Reading a minibinder interface through its mutants

The surface this binder covers is a stretch of beta strands and their connecting loops on a DUF3224 domain-containing protein from Actinophytocola sp. It offers small and hydrophobic side chains, exposed backbone and scattered charges. The binder is a 68-residue helical protein that lays its second helix across this surface.

Target: MSTKLVASGTFEIGEWDEEVFDDGAGARLGRTRLTKTFAGDLEATSVVHMLAVSVPVDGDLQGVAYVAVERVTGTLGGRTGGFVLTHVAGEAHGMKVAVVPGSGTGDLRGITGECTLVRHANGSHTYAFDYAY

Starting binder: MPRRLTPEEIEALAEEFNREAEEYYPRARESLKRRAVYYFNMAGDAIFRGRRAAALHYIRKFKEVASQ

Predicted structure:
């Protein structure tokens, strides 16, 4: 039986290294490596590897979908270790960010869960993480 | 023709939108929540960048999901 736990806080994006690798008809495809620093109940850093799709909207390219893997390292609720998140985001299925079961290390071994990541209109980022062991 | 939002319009739209999301998320089903969060993030980005047409489009999409 697993106890449901919650964590919340903010994150800041650090490095953002983007490469466009396909600028063909209809859409632009890019790969990005980016870093995050988490504060609040999760005190951690992460590295994200993302593949993203941008499409024309009124003459401007707009990022509309991505997939990613994210390795998180730090402390969550007093337990120190790491875990991996997968991201899928797009209009068809919305945004899902989830722990890869089996990816937990150290005191985070056995972690499962889902995360809601929010980009606010003022440019800030928050997270809400629902997890269990 | 779409125009960019002024700073004042950005702040007002952001406040209204945040209040609507705060009322919605606690009651949303998970699949609807995933779509709502996607539209919220797309709208938030569009508002931050001052892209009026995109912002209004994604706000409307968020409200459509949130009314279900």
């Amino acid at each position: 039986m697993s106890t449901k736990l919650v964590a919340s806080g903010t994150f800041e994006i650090g490095e953002w290294d983007e490469e466009v690798f396909d600028d063909g008809a209809g859409a632009r495809l890019g790969r990005t490596r980016l870093t995050k620093t988490f504060a609040g109940d999760l005190e951690a850093t992460s590295v994200v590897h993302m593949l993203a799709v941008s499409v024309p909207v009124d003459g401007d390219l707009q990022g509309v979908a991505y997939v990613a893997v994210e390795r998180v390292t730090g402390t969550l609720g007093g337990r120190t270790g790491g875990f991996v998140l997968t991201h899928v985001a797009g209009e068809a299925h919305g945004m899902k960010v989830a722990v890869v079961p089996g990816s937990g290390t150290g005191d985070l071994r056995g972690i499962t869960g889902e995360c809601t990541l929010v980009r606010h209109a003022n440019g800030s980022h928050t997270y809400a993480f629902d997890y269990a062991y | 023709m779409p125009r960019r939002l002024t700073p004042e319009e950005i702040e007002a739209l952001a406040e209204e939108f945040n209040r609507e999301a705060e009322e919605y998320y606690p009651r949303a089903r998970e699949s609807l929540k995933r779509r709502a969060v996607y539209y919220f993030n797309m709208a938030g980005d569009a508002i931050f960048r001052g892209r009026r047409a995109a912002a209004l489009h994604y706000i409307r999409k968020f409200k459509e999901v949130a009314s279900q």

All structures and binding effects here come from computation rather than measurement. Each mutant carries one substitution in the binder and is compared with the working design, the best one so far.

Is Tyr38 to Phe predicted to be an upgrade over the starting design?

Result: Yes, it is an upgrade, and it becomes the working design. On the second helix, Tyr38 hydrogen-bonds to the backbone of target Val64. Phe loses touch with Val64 but still packs against target Ala89, Gly90, Glu91 and Gly94. Binder Glu30 also no longer sits near the like charge of target Glu114. The ring seems to matter more here than its hydroxyl.

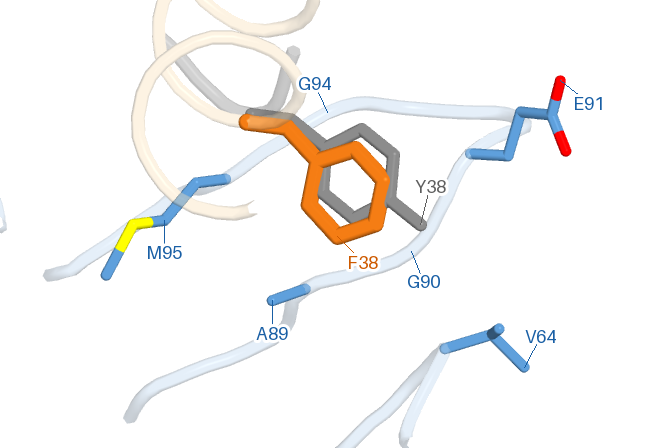
Tyr38 to Phe near target Val64, Ala89, Gly90, Glu91 and Gly94, with the old side chain gray, the new one orange and target residues blue. In every panel, a dashed line is a polar contact in that particular model; the text counts only contacts that most of the models share.

For binding to the target, is Tyr39 to Asn a predicted upgrade or downgrade?

Result: A downgrade. Tyr39, next along the helix, packs against target Glu91 and hydrogen-bonds to it. Asn may be too short to do the same, though this mutant's placement on the target is uncertain.

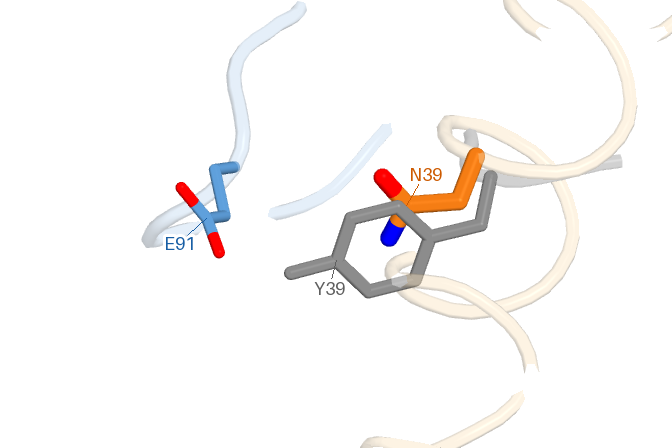
Tyr39 to Asn beside target Glu91.

With Arg49 to Ile, would the binder lose grip on the target?

Result: Yes, its grip is predicted to loosen. Arg49, at the end of the second helix, lies near the like charge of target Arg119. Ile removes that pairing but makes no lasting contact, and binder Met42 slips off target Val64. Relieving an apparent repulsion does not guarantee a gain.

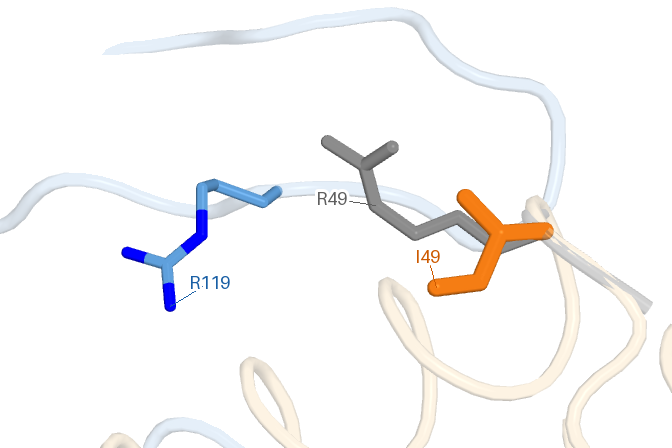
Arg49 to Ile beside target Arg119.

If Asn41 to Tyr were made, would binding suffer?

Result: Yes, binding is expected to suffer. From the middle of the second helix, Asn41 hydrogen-bonds to the backbone of target Leu117 and Arg119 and rests against Val118. The mutant cannot be placed reliably, but a bulky ring probably cannot reproduce the amide's bonds.

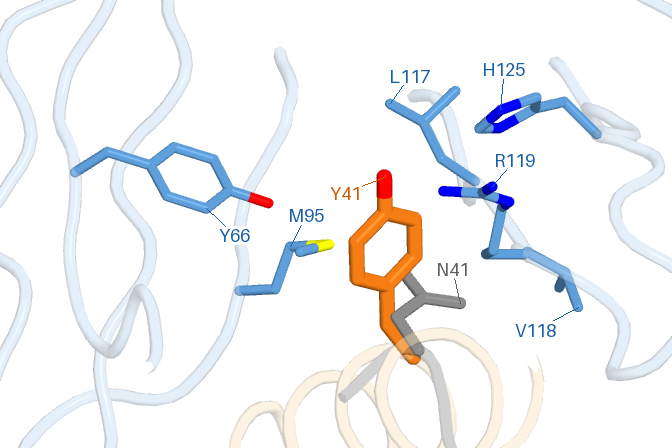
Asn41 to Tyr near target Met95, Leu117, Val118 and Arg119.

What does Gly44 to Phe do to complex formation?

Result: Complex formation is predicted to be disfavoured. Gly44, on the second helix, only grazes target Arg119, His120 and Ala121. With Phe the binding arrangement is uncertain, and a plausible reading is that the ring has no room.

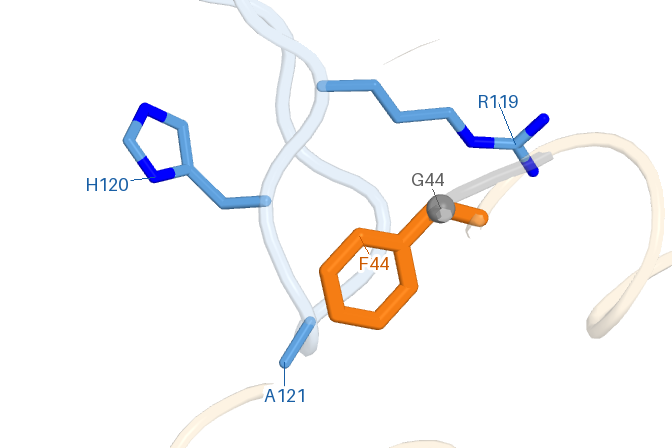
Gly44 to Phe facing target Arg119, His120 and Ala121.

Which direction does predicted binding move with Arg51 to Asn?

Result: Downward. Arg51, in the loop after the second helix, hydrogen-bonds to target Gln62. The mutant has no dependable placement, so the contacts cannot show whether losing that bond is the cause.

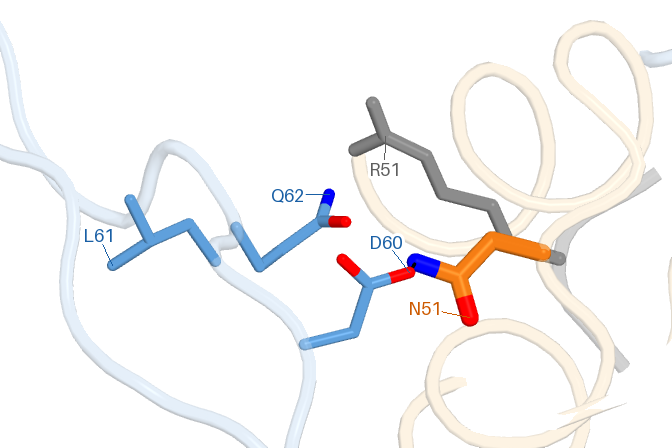
Arg51 to Asn near target Asp60, Leu61 and Gln62.

Is Gly44 to Tyr an upgrade over the working design?

Result: No, it is a predicted downgrade. Where Gly sits lightly against target Arg119, His120 and Ala121, Tyr leaves the complex poorly defined. Adding a hydroxyl to the ring does not rescue it, which fits a shortage of space.

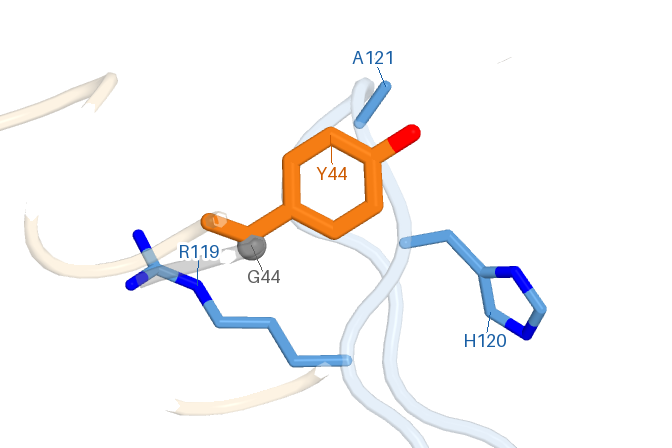
Gly44 to Tyr facing target Arg119, His120 and Ala121.

Is Tyr39 to His an upgrade or a downgrade for modelled binding?

Result: A downgrade. His still packs against target Glu91 but loses the hydrogen bond. Both Asn and His are shorter than Tyr, suggesting that a donor here needs enough reach to meet the glutamate.

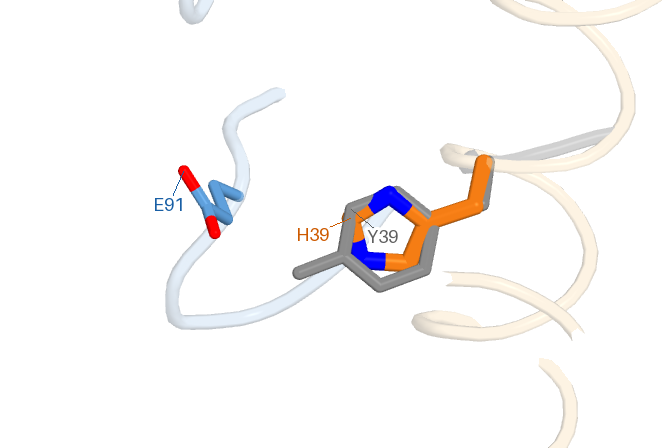
Tyr39 to His beside target Glu91.

Would the Asn18 to Asp mutant lose grip on the target?

Result: No, its predicted grip tightens greatly, and Asp18 is carried forward. Asn18, on the first helix, just brushes target His120 and Ala121, and Asp makes no persistent contact. Elsewhere, binder Arg35 gains a hydrogen bond to the backbone of target Glu91. These contacts do not readily explain so large a gain.

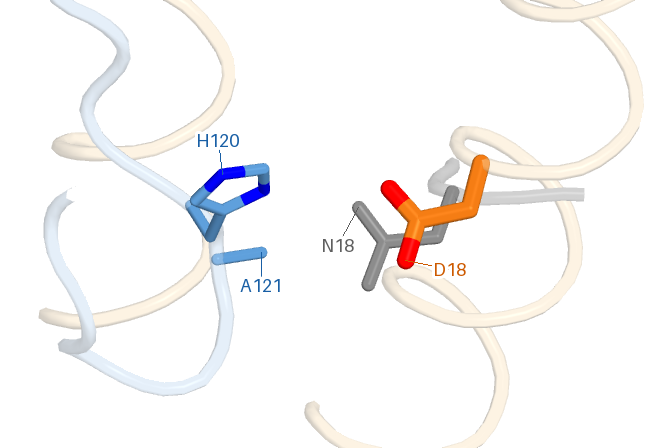
Asn18 to Asp near target His120 and Ala121.

Would binding suffer with Gly44 to Ser?

Result: No, binding is predicted to improve, and Ser44 joins the working design. In place of glycine's faint contact, Ser hydrogen-bonds to the backbone of target Arg119 and packs against His120 and Ala121. It appears small enough to fit while adding a useful polar group.

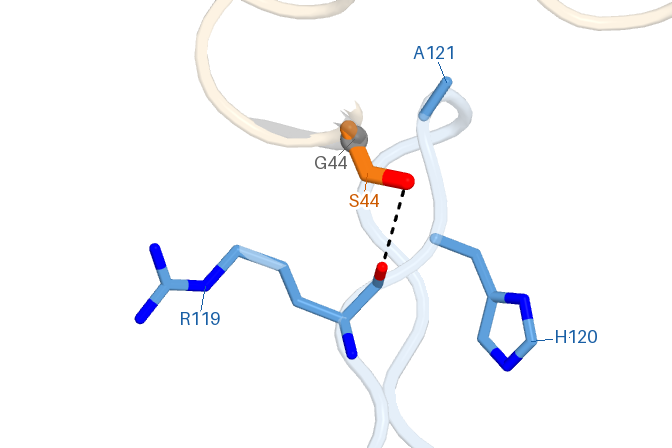
Gly44 to Ser facing target Arg119, His120 and Ala121.

How does Lys61 to Arg affect complex formation?

Result: It is predicted to leave complex formation about the same, so Lys stays. From the third helix, either residue forms a salt bridge with target Glu91, and either positive group seems to serve.

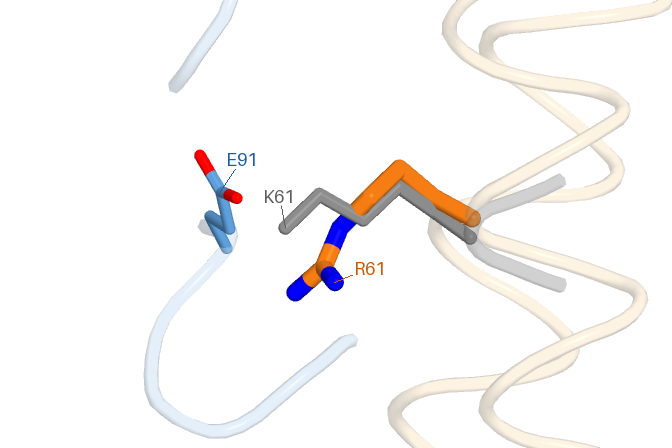
Lys61 to Arg beside target Glu91.

Which way does computed binding move with Ser44 to Leu?

Result: Sharply downward. Leu has no hydroxyl to bond with the backbone of target Arg119, and the mutant's position on the target is unresolved. Together with Phe and Tyr, it suggests that the space against target His120 and Ala121 admits only a small residue.

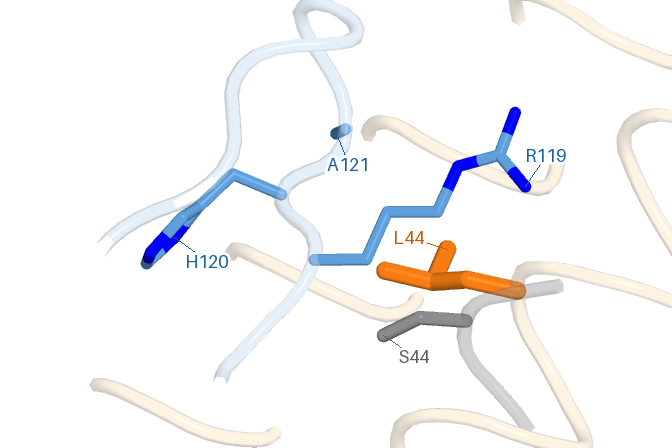
Ser44 to Leu facing target Arg119, His120 and Ala121.

Does Phe40 to Arg upgrade the working design?

Result: Yes, it is a predicted upgrade, and Arg40 is kept. On the second helix, both residues pack against target Val118, as arginine's long hydrocarbon stem allows. Binder Asp18 now packs against target His120 and Ala121 and hydrogen-bonds to the Ala121 backbone. Binder Val37 leaves target Thr116, and binder Phe48 leaves target Ala121. The benefit may come indirectly, through better seating of Asp18.

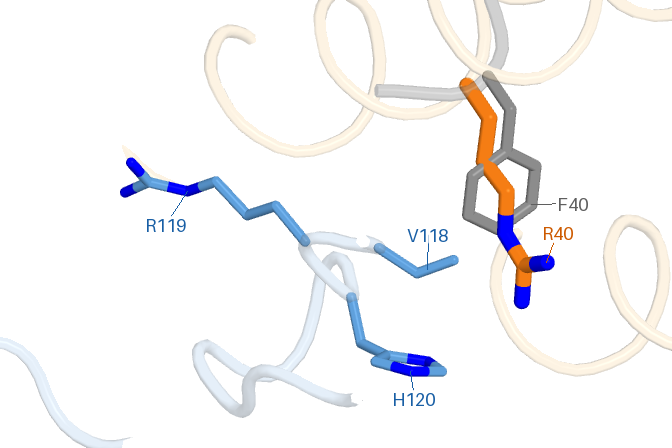
Phe40 to Arg near target Val118, Arg119 and His120.

Is Arg51 to Asp a predicted upgrade or downgrade?

Result: Neither; it is a sideways move, and Arg stays. Arg51 now hydrogen-bonds to target Gln62 and the backbone of Leu61. Asp holds no regular contact, and binder Met42 comes away from target Gln62. These contacts therefore look dispensable here. They do not explain why Asn fared worse, though that was in an earlier working design.

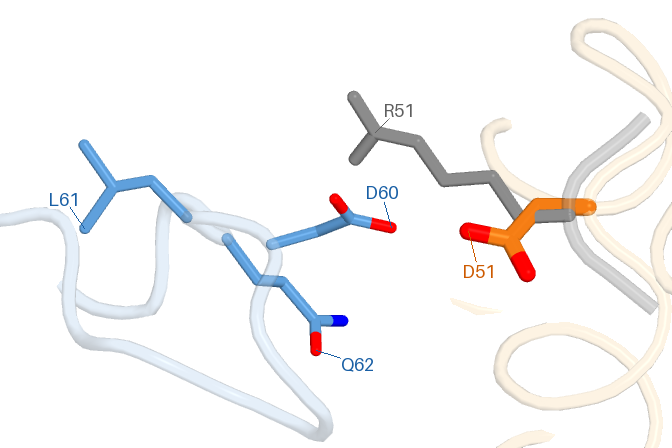
Arg51 to Asp near target Asp60, Leu61 and Gln62.

With Arg34 to Gly, would the binder's grip loosen?

Result: No, its predicted grip stays about the same, and Arg is retained. Arg34, on the second helix, packs against target Gly94, Met95 and Lys96 and forms a salt bridge with Glu114, but sits near the positive charge of Lys96. Gly keeps only the backbone-to-backbone hydrogen bond with target Met95, while binder Val37 gains packing on Met95. The lost attraction may be offset by that packing and by reduced repulsion.

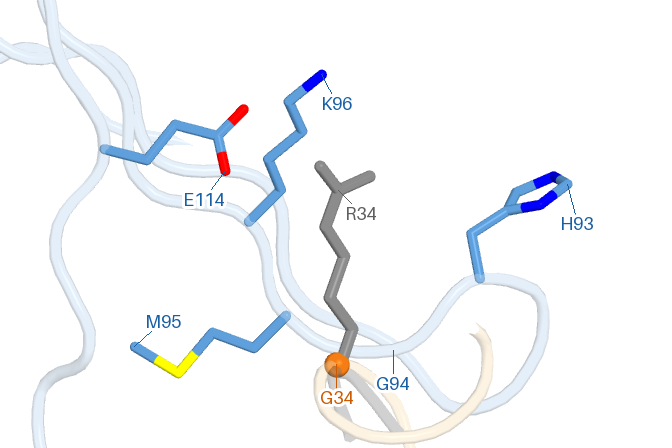
Arg34 to Gly near target Gly94, Met95, Lys96 and Glu114.

If Asn41 to Val were made, would binding suffer?

Result: Yes, modelled binding suffers. Val gives up the hydrogen bonds to the backbone of target Leu117 and Arg119 and packs on Met95 instead. Binder Val37 gains packing on target Met95 and Thr116, and binder Arg51 forms a salt bridge with target Asp60. However, binder Met42 loses target Val64, and binder Ser44 no longer packs on target Arg119. As with Tyr, the missing amide is the likely cost.

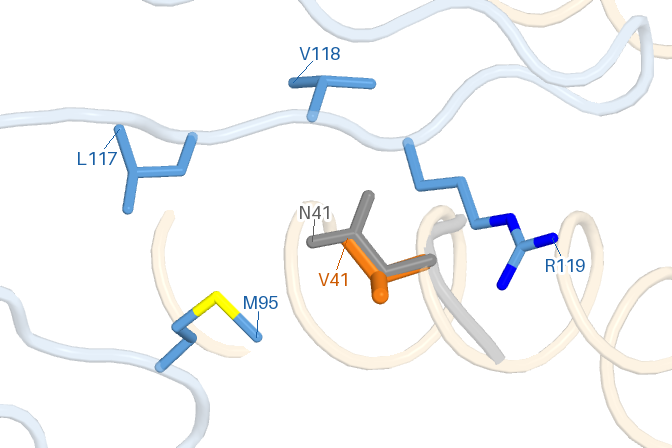
Asn41 to Val near target Met95, Leu117, Val118 and Arg119.

What is the effect of Asp18 to Val on complex formation?

Result: Complex formation is predicted to be disfavoured. In the working design, Asp18 packs against target His120 and Ala121 and hydrogen-bonds to the backbone of Ala121 and Asn122. Val retains only packing on Ala121. A carboxylate can accept bonds from backbone NH groups more strongly than a neutral amide, while Val's side chain accepts none, which may explain why Asp surpasses both Asn and Val.

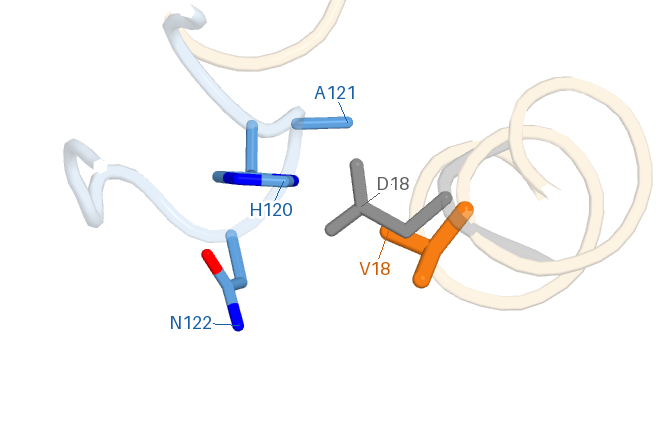
Asp18 to Val near target His120, Ala121 and Asn122.

The best design overall combines Asn18 to Asp, Tyr38 to Phe, Phe40 to Arg and Gly44 to Ser. It is predicted to bind far better than the starting design, with a confidently modelled interface.

Final binder: MPRRLTPEEIEALAEEFDREAEEYYPRARESLKRRAVFYRNMASDAIFRGRRAAALHYIRKFKEVASQ

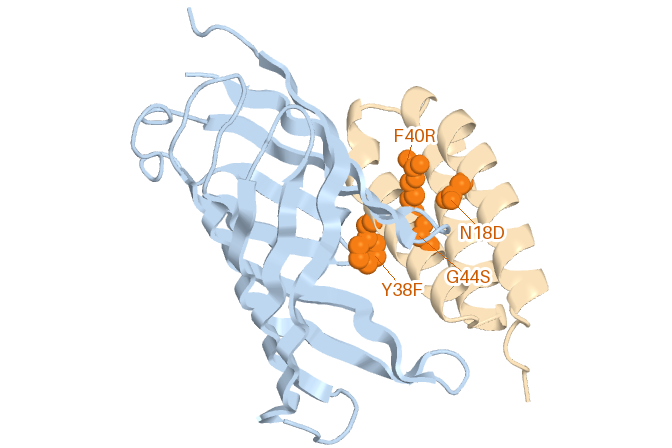
The whole final complex, with the target pale blue, the binder pale orange and the side chains that differ from the start as orange spheres.

The predictions favour a binder that hydrogen-bonds to the target's exposed backbone from Leu117 to Asn122. Binder positions 18, 41 and 44 do this with short polar side chains: Asp, Asn and Ser respectively. At binder position 40, Arg is preferred to Phe beside target Val118.

Around target Glu91, the predictions favour Phe at binder position 38 to cover the neighbouring alanine and glycines, and the long hydrogen-bond donor Tyr at 39. Lys or Arg at 61 supplies the salt bridge. Binder positions 34 and 51 each tolerate a substitution that removes most or all of their contacts, although Asn at 51 is disfavoured.

The changes to avoid, as modelled, are bulky residues at binder position 44, Val or Tyr at 41, Val at 18, shorter donors at 39, and Ile in place of Arg49.